The target, a ubiquitin-like protease family profile domain-containing protein from Pleistophoridae: MNNPWFTNRTKLMKYIHRNINKRVVKDHMDVGAEEYCILLTNQWFNDKIINFYFNLVKIYAATFGTNVYVFSTYFYTSLKARGIKWVQKYTKDENIFLNDYIFIPVHQNNHWVFISIDVNSREVEYYDSLYADNRTVLDIIEYLECERAAKNLKTVKYVMVARKYPRQCNGYDCGLFVCLYARNRIFGTHMSFGSKDLYEYRLRLAHELLEGEVIYSLGHSFGS

The starting design, an 83-residue minibinder: GRKYTKQEKVAATHEAFDKYAYKLAKRADDGEDEDSLREAKDEFEEELDKLSKKFGPDKNIKKFMKFLLKKIIKMLKEAIKDL

Predicted complex (target, then binder):
Amino acid sequence: MNNPWFTNRTKLMKYIHRNINKRVVKDHMDVGAEEYCILLTNQWFNDKIINFYFNLVKIYAATFGTNVYVFSTYFYTSLKARGIKWVQKYTKDENIFLNDYIFIPVHQNNHWVFISIDVNSREVEYYDSLYADNRTVLDIIEYLECERAAKNLKTVKYVMVARKYPRQCNGYDCGLFVCLYARNRIFGTHMSFGSKDLYEYRLRLAHELLEGEVIYSLGHSFGS
Amino acid sequence: GRKYTKQEKVAATHEAFDKYAYKLAKRADDGEDEDSLREAKDEFEEELDKLSKKFGPDKNIKKFMKFLLKKIIKMLKEAIKDL
């Protein structure tokens, strides 16, 4: 058993390479060599990384009593292609408003964005590491209103809230940013993580996939 | 005293974990002895006790503290095994 908290980039990279062919399965999702290679090589994230990691974030939040409902990466695509009534079939037998947060990863135009809903305060937060177009929020608010009606809940007003959050400077890290936004959101603090150590966050995320759990939190980086 | 939000309690607790998990891992990487490694874990426990007194009774935070303490004890055992 190696050190589960690496302070040295070289040792962490060796650990990831040693385990490059390990298939990890959790809650009927899996990650493997393709995902670890994406993380090691600054490629664009695929759906599997996003879905798997959002599930790890949900599980970790539960350890301190925070309940998070996570939509898959297909939700918004289905919402746009098939409409609200279609996607409501996925939540027919559950009430998503019994959670503290609802997390929605959105893939559009070869770009990833993150939407977080604080259920109690009815605040909708939009995190886009590259652009400022928040049209997606309007679609989500409409969906939430319809879903509340379907559960016989009273109509409420959702409010979009602007937060200060880190932005990407490159063309390939939007998936990483979405994962980091989700990770930092469950701590209930402003989004604060170092932007200069993005490759280190990729390595730590690969480690977390390999172990099937959140290990590193609050953006803690390797030593100076 | 001051009343703490859930988020403040979680953030402070996890910040303590990050600090002492890093200290333990760094000491292990530097080849420090067993007593030095155990000191990092003991300091974390002391910090958790201080935070628990500061926050007052809270079942969810205590459960989270137990979870994090189990993680650092596992790290300690692995580090000692490698000595």

The site on the target combined a helical patch, including Tyr60, Thr63, Phe64 and Phe187, with loops near the two termini, around Trp5 and from Val214 onward. The binder laid helices 1 and 3 across this surface, making aromatic contacts, scattered hydrogen bonds and a salt bridge from its Asp29 to target Lys11. Every structure and outcome here was computed, and none was measured.

## Asparagine 60 to tyrosine

The first variant changed binder asparagine 60 to tyrosine, and predicted binding was about unchanged from the starting design, the initial baseline. On helix 3, the asparagine had only grazed target Thr63, Phe64 and Gly65. The larger ring settled against the last two, but the added contact brought no evident benefit, and the edit was dropped.

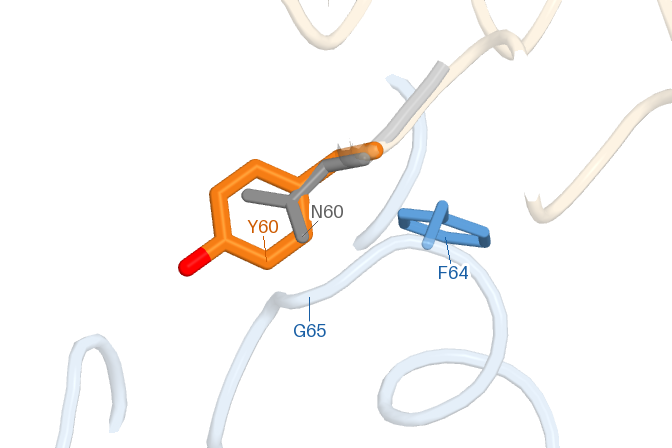
Binder asparagine 60 to tyrosine, with the old side chain in gray, the new one in orange, and target Phe64 and Gly65 in blue. Each close-up shows one of several predicted models, with close polar atoms joined by dashes; the text follows the consensus of the predictions, so the two can differ.

## Glutamate 15 to lysine

Changing binder glutamate 15 to lysine left the modelled interaction much as it was. Neither side chain at this helix 1 position kept a stable contact with the target, which probably explains why a charge reversal mattered so little. The baseline stood.

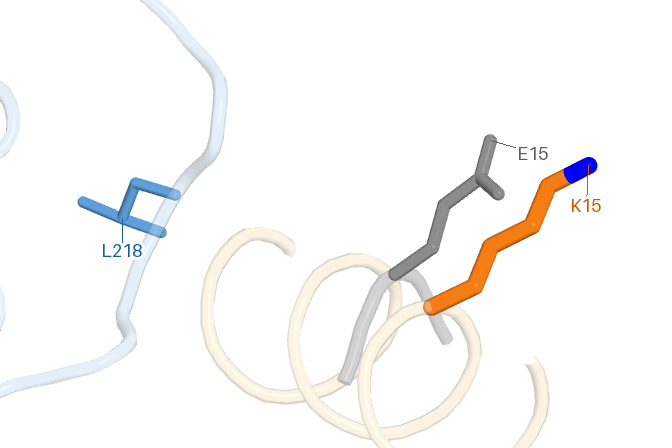
Binder glutamate 15 to lysine, shown with target Leu218.

## Lysine 74 to arginine

In the variant taking binder lysine 74 to arginine, the predicted interaction was preserved. The lysine, on helix 3, had brushed target Met1, whereas arginine formed a salt bridge with target Glu213. Such a pair may gain little when water competes for both charges, and the edit was not kept.

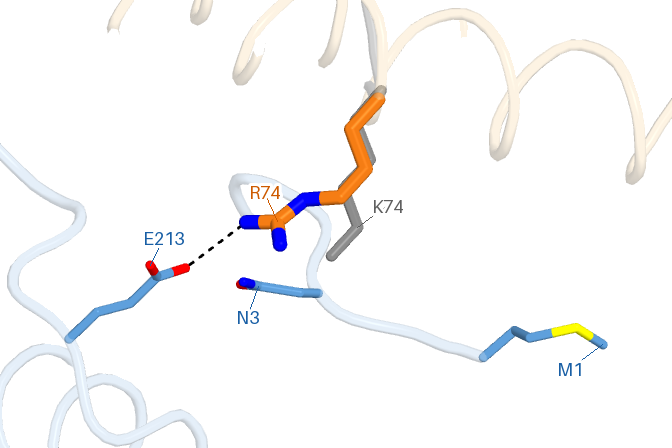
Binder lysine 74 to arginine, with target Met1, Asn3 and Glu213.

## Glutamate 78 to lysine

The edit of binder glutamate 78 to lysine was predicted to preserve the baseline's affinity. Glutamate, late in helix 3, had no lasting partner on the target, while lysine lay against target Met1. A chain terminus is often mobile and may offer little to hold. Glutamate stayed.

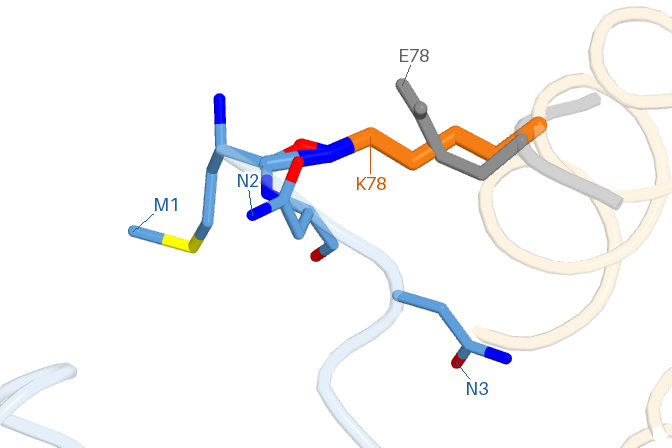
Binder glutamate 78 to lysine, with target Met1, Asn2 and Asn3.

## Histidine 14 to asparagine

With binder histidine 14 changed to asparagine, computed binding was better than the baseline's. From helix 1, histidine had hydrogen-bonded to target Tyr60 and rested against that ring, Phe187 and Ser217. Asparagine kept the hydrogen bond and the contact with target Phe187 but gave up the other packing.

Lost contacts do not by themselves explain a gain, though the smaller amide may have supplied the hydrogen bond with less crowding. This variant became the baseline.

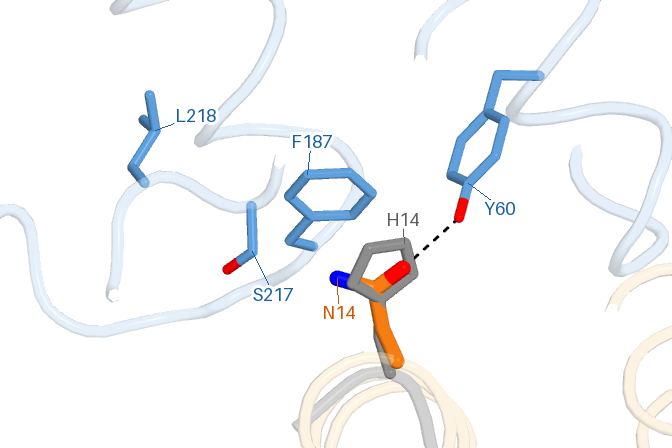
Binder histidine 14 to asparagine, with target Tyr60, Phe187, Ser217 and Leu218.

## Phenylalanine 64 to leucine and glutamate 78 to serine

For the variant changing binder phenylalanine 64 to leucine and glutamate 78 to serine, binding was expected to deteriorate. The helix 3 phenylalanine had spanned target Tyr60, Thr63 and Phe64. Leucine reached only target Phe64, which binder Asn60 now also met. At binder position 78, glutamate had skimmed target Met1 and Asn2, and serine skimmed only Asn2.

The lost aromatic packing seemed the likelier cause, although the edits were not separated. Neither was kept.

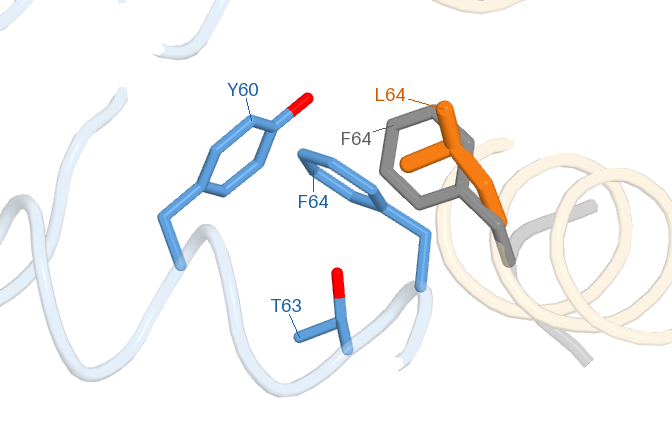
Binder phenylalanine 64 to leucine, with target Tyr60, Thr63 and Phe64.

## Glutamate 47 to lysine and asparagine 60 to aspartate

This variant took binder glutamate 47 to lysine and asparagine 60 to aspartate, and predicted binding improved on the baseline. Position 47, on helix 2, made no consistent target contact before or after. Binder Asp60 sat against target Phe64 and Gly65, which asparagine had only grazed. On helix 1, Ala11 gained a backbone-to-backbone hydrogen bond with target Phe187 and contact with target Gly188, while binder Asn14 lost its packing against target Phe187.

These distant changes suggested a small reseating of the binder, which could not be assigned to either edit alone. Both joined Asn14 in the new baseline.

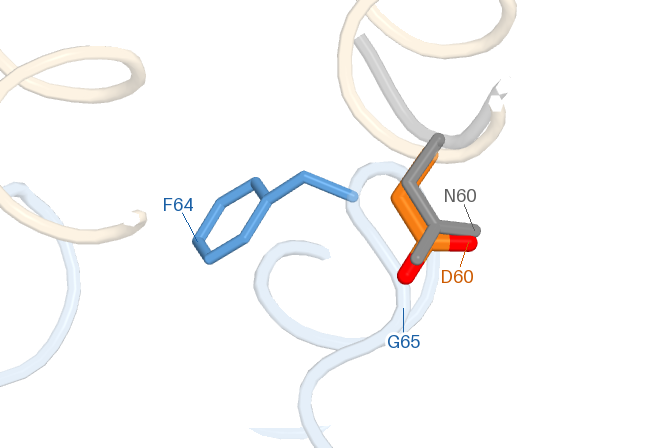
Binder asparagine 60 to aspartate, with target Phe64 and Gly65.

## Aspartate 82 to glutamate

Lengthening binder aspartate 82 to glutamate left the computed interaction essentially alone. At the end of helix 3, a faint contact with target Met1 disappeared. The backbone hydrogen bond from binder Ala11 to target Phe187 went too, suggesting that it was dispensable. The baseline was unchanged.

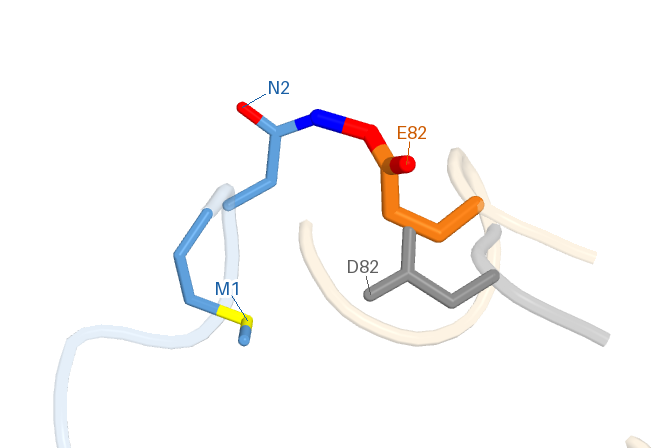
Binder aspartate 82 to glutamate, with target Met1 and Asn2.

## Lysine 19 to leucine

In the variant changing binder lysine 19 to leucine, the modelled interaction was preserved. Both side chains, on helix 1, only just reached target His220, so the added hydrophobicity apparently found little to bury itself against. Lysine was retained.

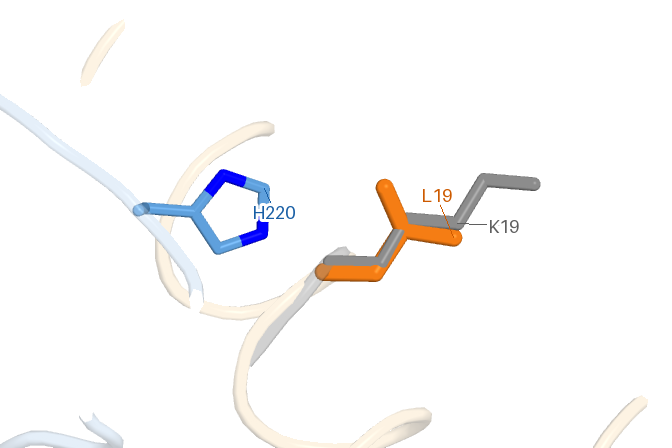
Binder lysine 19 to leucine, with target His220.

## Phenylalanine 17 to tyrosine and aspartate 82 to glutamate

Changing binder phenylalanine 17 to tyrosine together with aspartate 82 to glutamate was predicted to leave affinity about level. On helix 1, either ring made only glancing contact with target Trp5 and Ile215, and position 82 again lost touch with target Met1. Target Phe187 lost both its packing with binder Val10 and its backbone hydrogen bond with binder Ala11. Since the glutamate had been neutral alone, the added hydroxyl appeared tolerated too. Neither edit was adopted.

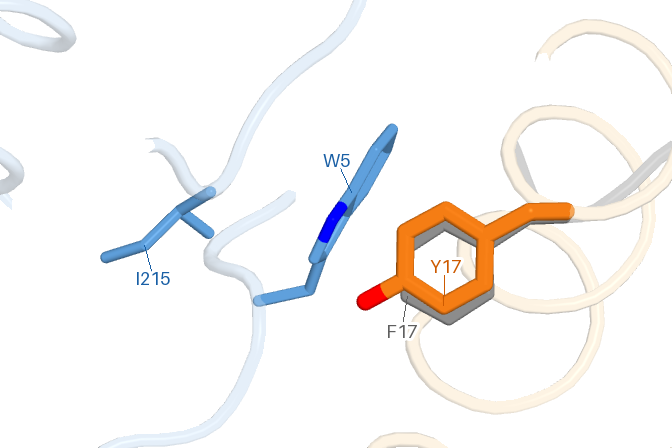
Binder phenylalanine 17 to tyrosine, with target Trp5 and Ile215.

## Phenylalanine 64 to glutamine

With binder phenylalanine 64 changed to glutamine, computed binding was far worse than the baseline's. Like leucine, glutamine met target Phe64 but lost target Tyr60 and Thr63. Binder Ala11 also lost its backbone hydrogen bond, and binder Asp60 its contact with target Gly65.

This single edit showed that the position mattered. Both replacements probably lacked the ring's breadth, and glutamine may also have paid for placing an amide in a largely nonpolar patch. Phenylalanine stayed.

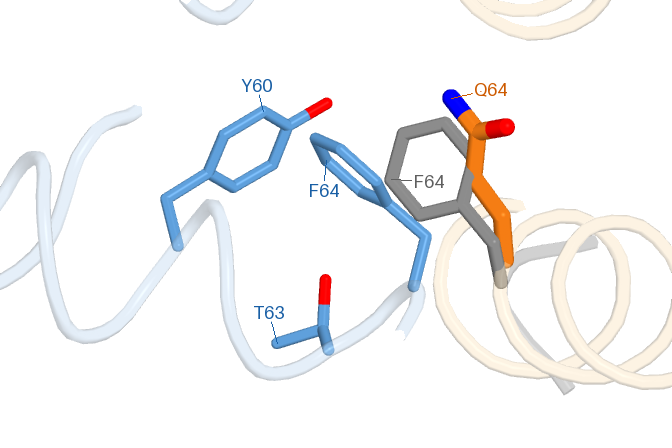
Binder phenylalanine 64 to glutamine, with target Tyr60, Thr63 and Phe64.

## Lysine 74 to asparagine

For the variant taking binder lysine 74 to asparagine, binding was expected to remain about the same. Lysine had brushed target Asn2 in this baseline, and asparagine found no regular partner. Elsewhere, binder Asn14 gained a backbone hydrogen bond to target Ser217, while binder Asp18 lost its packing against target His220. With arginine also neutral, position 74 looked permissive. The baseline stood.

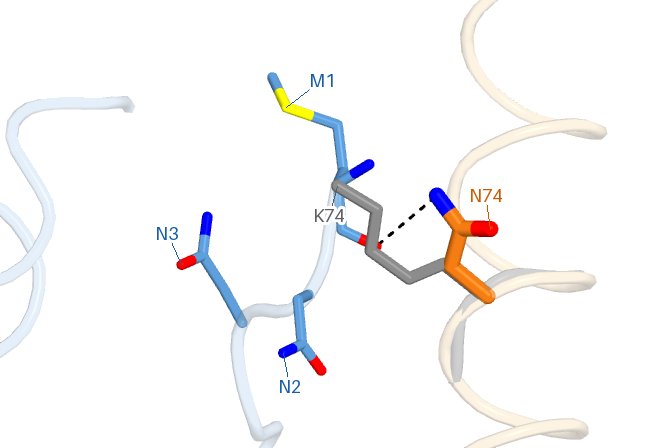
Binder lysine 74 to asparagine, with target Met1, Asn2 and Asn3.

## Leucine 68 to glutamate

This variant changed binder leucine 68 to glutamate, and predicted binding deteriorated sharply. Both residues, on helix 3, made only marginal contact with target Tyr60, so direct contacts did not explain the loss. Binder Ala11, however, let go of target Phe187 and Gly188. Leucine may have supported the packing between the binder's helices, where a buried charge could disturb the binding face. The edit was discarded.

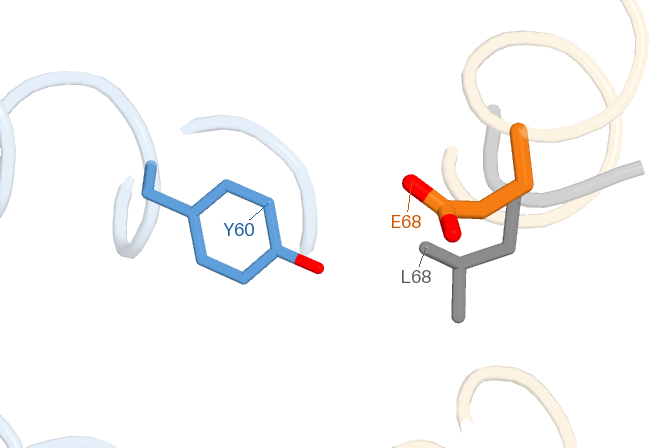
Binder leucine 68 to glutamate, with target Tyr60.

## Phenylalanine 67 to arginine

The edit of binder phenylalanine 67 to arginine was predicted to reduce affinity. A turn along helix 3 from binder Phe64, this ring had covered target Tyr60 and Thr63. Arginine kept only the threonine contact, and renewed packing between binder Asn14 and target Phe187 did not make up the difference. Target Tyr60 again seemed best served by an aromatic neighbour, and the phenylalanine remained.

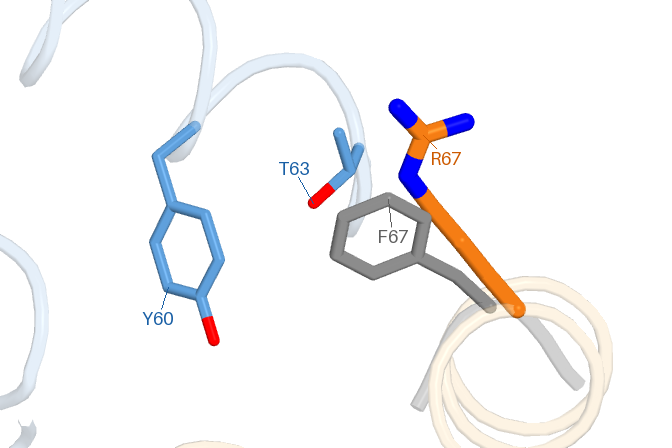
Binder phenylalanine 67 to arginine, with target Tyr60 and Thr63.

## Tyrosine 22 to phenylalanine

With binder tyrosine 22 changed to phenylalanine, computed binding was roughly equivalent to the baseline's. The helix 1 tyrosine had lain against target Trp5, Thr7 and His220. Phenylalanine kept target Thr7 and exchanged the others for target Phe222, so the hydroxyl appeared unnecessary. The edit was not carried forward.

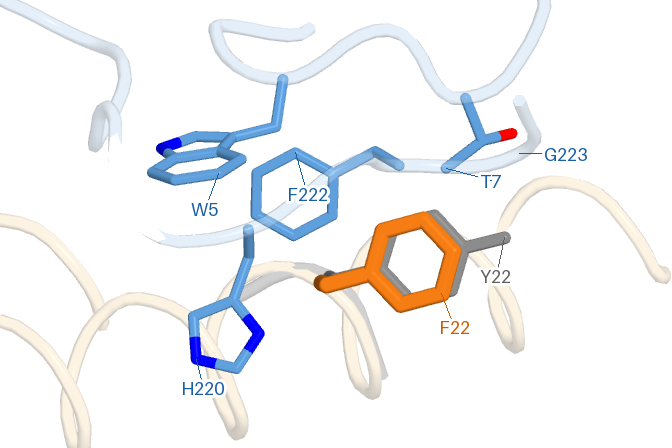
Binder tyrosine 22 to phenylalanine, with target Trp5, Thr7, His220 and Phe222.

## Alanine 21 to serine

In the variant taking binder alanine 21 to serine, the predicted interaction was preserved. Both residues sat against target Trp5 from helix 1, and serine was presumably small enough to fit beside the indole. The baseline kept alanine.

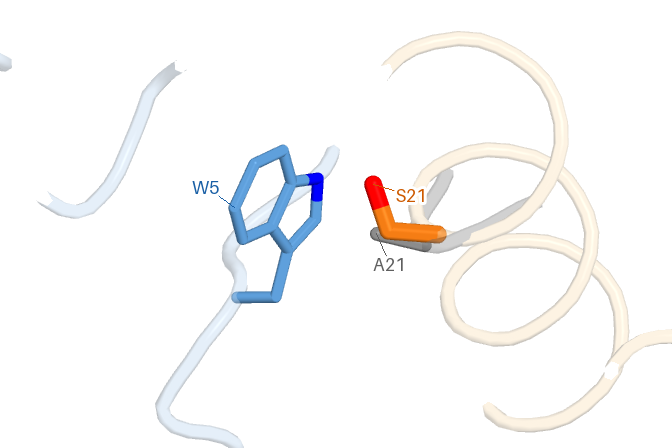
Binder alanine 21 to serine, with target Trp5.

## Tyrosine 22 to asparagine

Changing binder tyrosine 22 to asparagine was predicted to leave affinity much the same. Asparagine gave up packing with target Thr7 and His220 but stayed against target Trp5 and hydrogen-bonded to it. Binder Ala11 lost its backbone hydrogen bond, and binder Asp18 its packing with target His220. The new polar contact may have offset these losses. Tyrosine was retained.

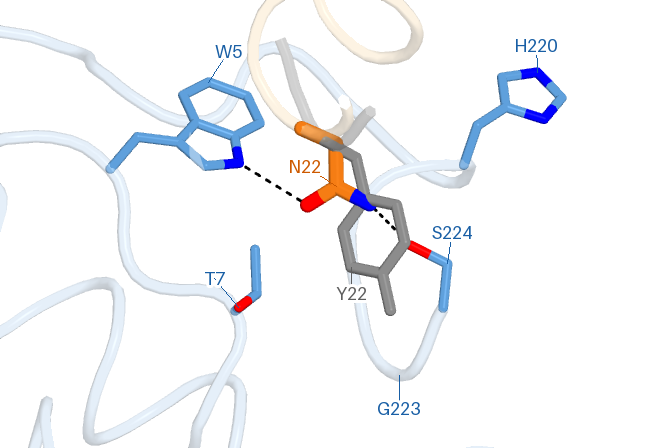
Binder tyrosine 22 to asparagine, with target Trp5, Thr7, His220, Gly223 and Ser224.

## The best design and what the target favored

The best design carried histidine 14 to asparagine, glutamate 47 to lysine and asparagine 60 to aspartate. Its predicted binding was far better than the starting design's, and its interface was modelled with confidence.

Its sequence: GRKYTKQEKVAATNEAFDKYAYKLAKRADDGEDEDSLREAKDEFEEKLDKLSKKFGPDKDIKKFMKFLLKKIIKMLKEAIKDL

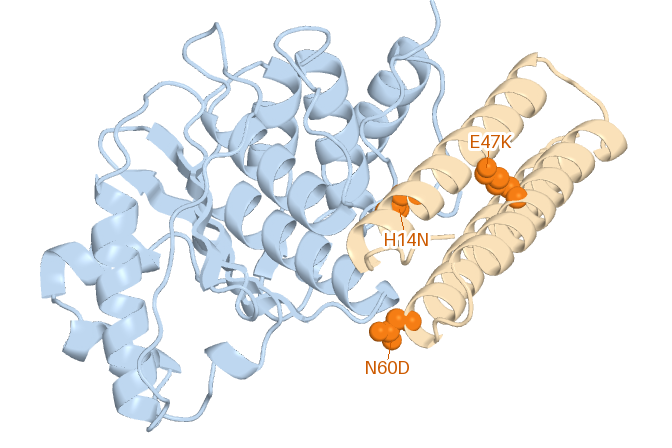
The whole final complex, with the target in pale blue, the binder in pale orange and the side chains that differ from the start as orange spheres.

Above all, the predictions favored aromatic rings at binder positions 64 and 67, covering target Tyr60 and Thr63, with the first also reaching target Phe64. They preferred a compact asparagine to histidine at binder position 14, hydrogen-bonded to that same tyrosine. Binder Lys47 and Asp60 were favored as a pair.

Around target Trp5, the model placed binder Ala21, Tyr22, Ala25 and Met75. Position 21 accepted another small residue, and position 22 either phenylalanine or asparagine. Other contacts went untested by edits: binder Val10 lay against target Phe64 and Phe187, binder Asp18 and Asp29 engaged target Ser217 and Lys11 respectively, and binder Lys6, Gln7 and Lys71 hydrogen-bonded to the target's backbone.

Single edits at binder positions 15, 19, 74, 78 and 82 made little predicted difference, even when they added a contact. The changes to avoid, by these predictions, were trading the ring at binder position 64 or 67 for a smaller, polar or charged side chain, and putting an acid in place of the hydrophobic binder Leu68.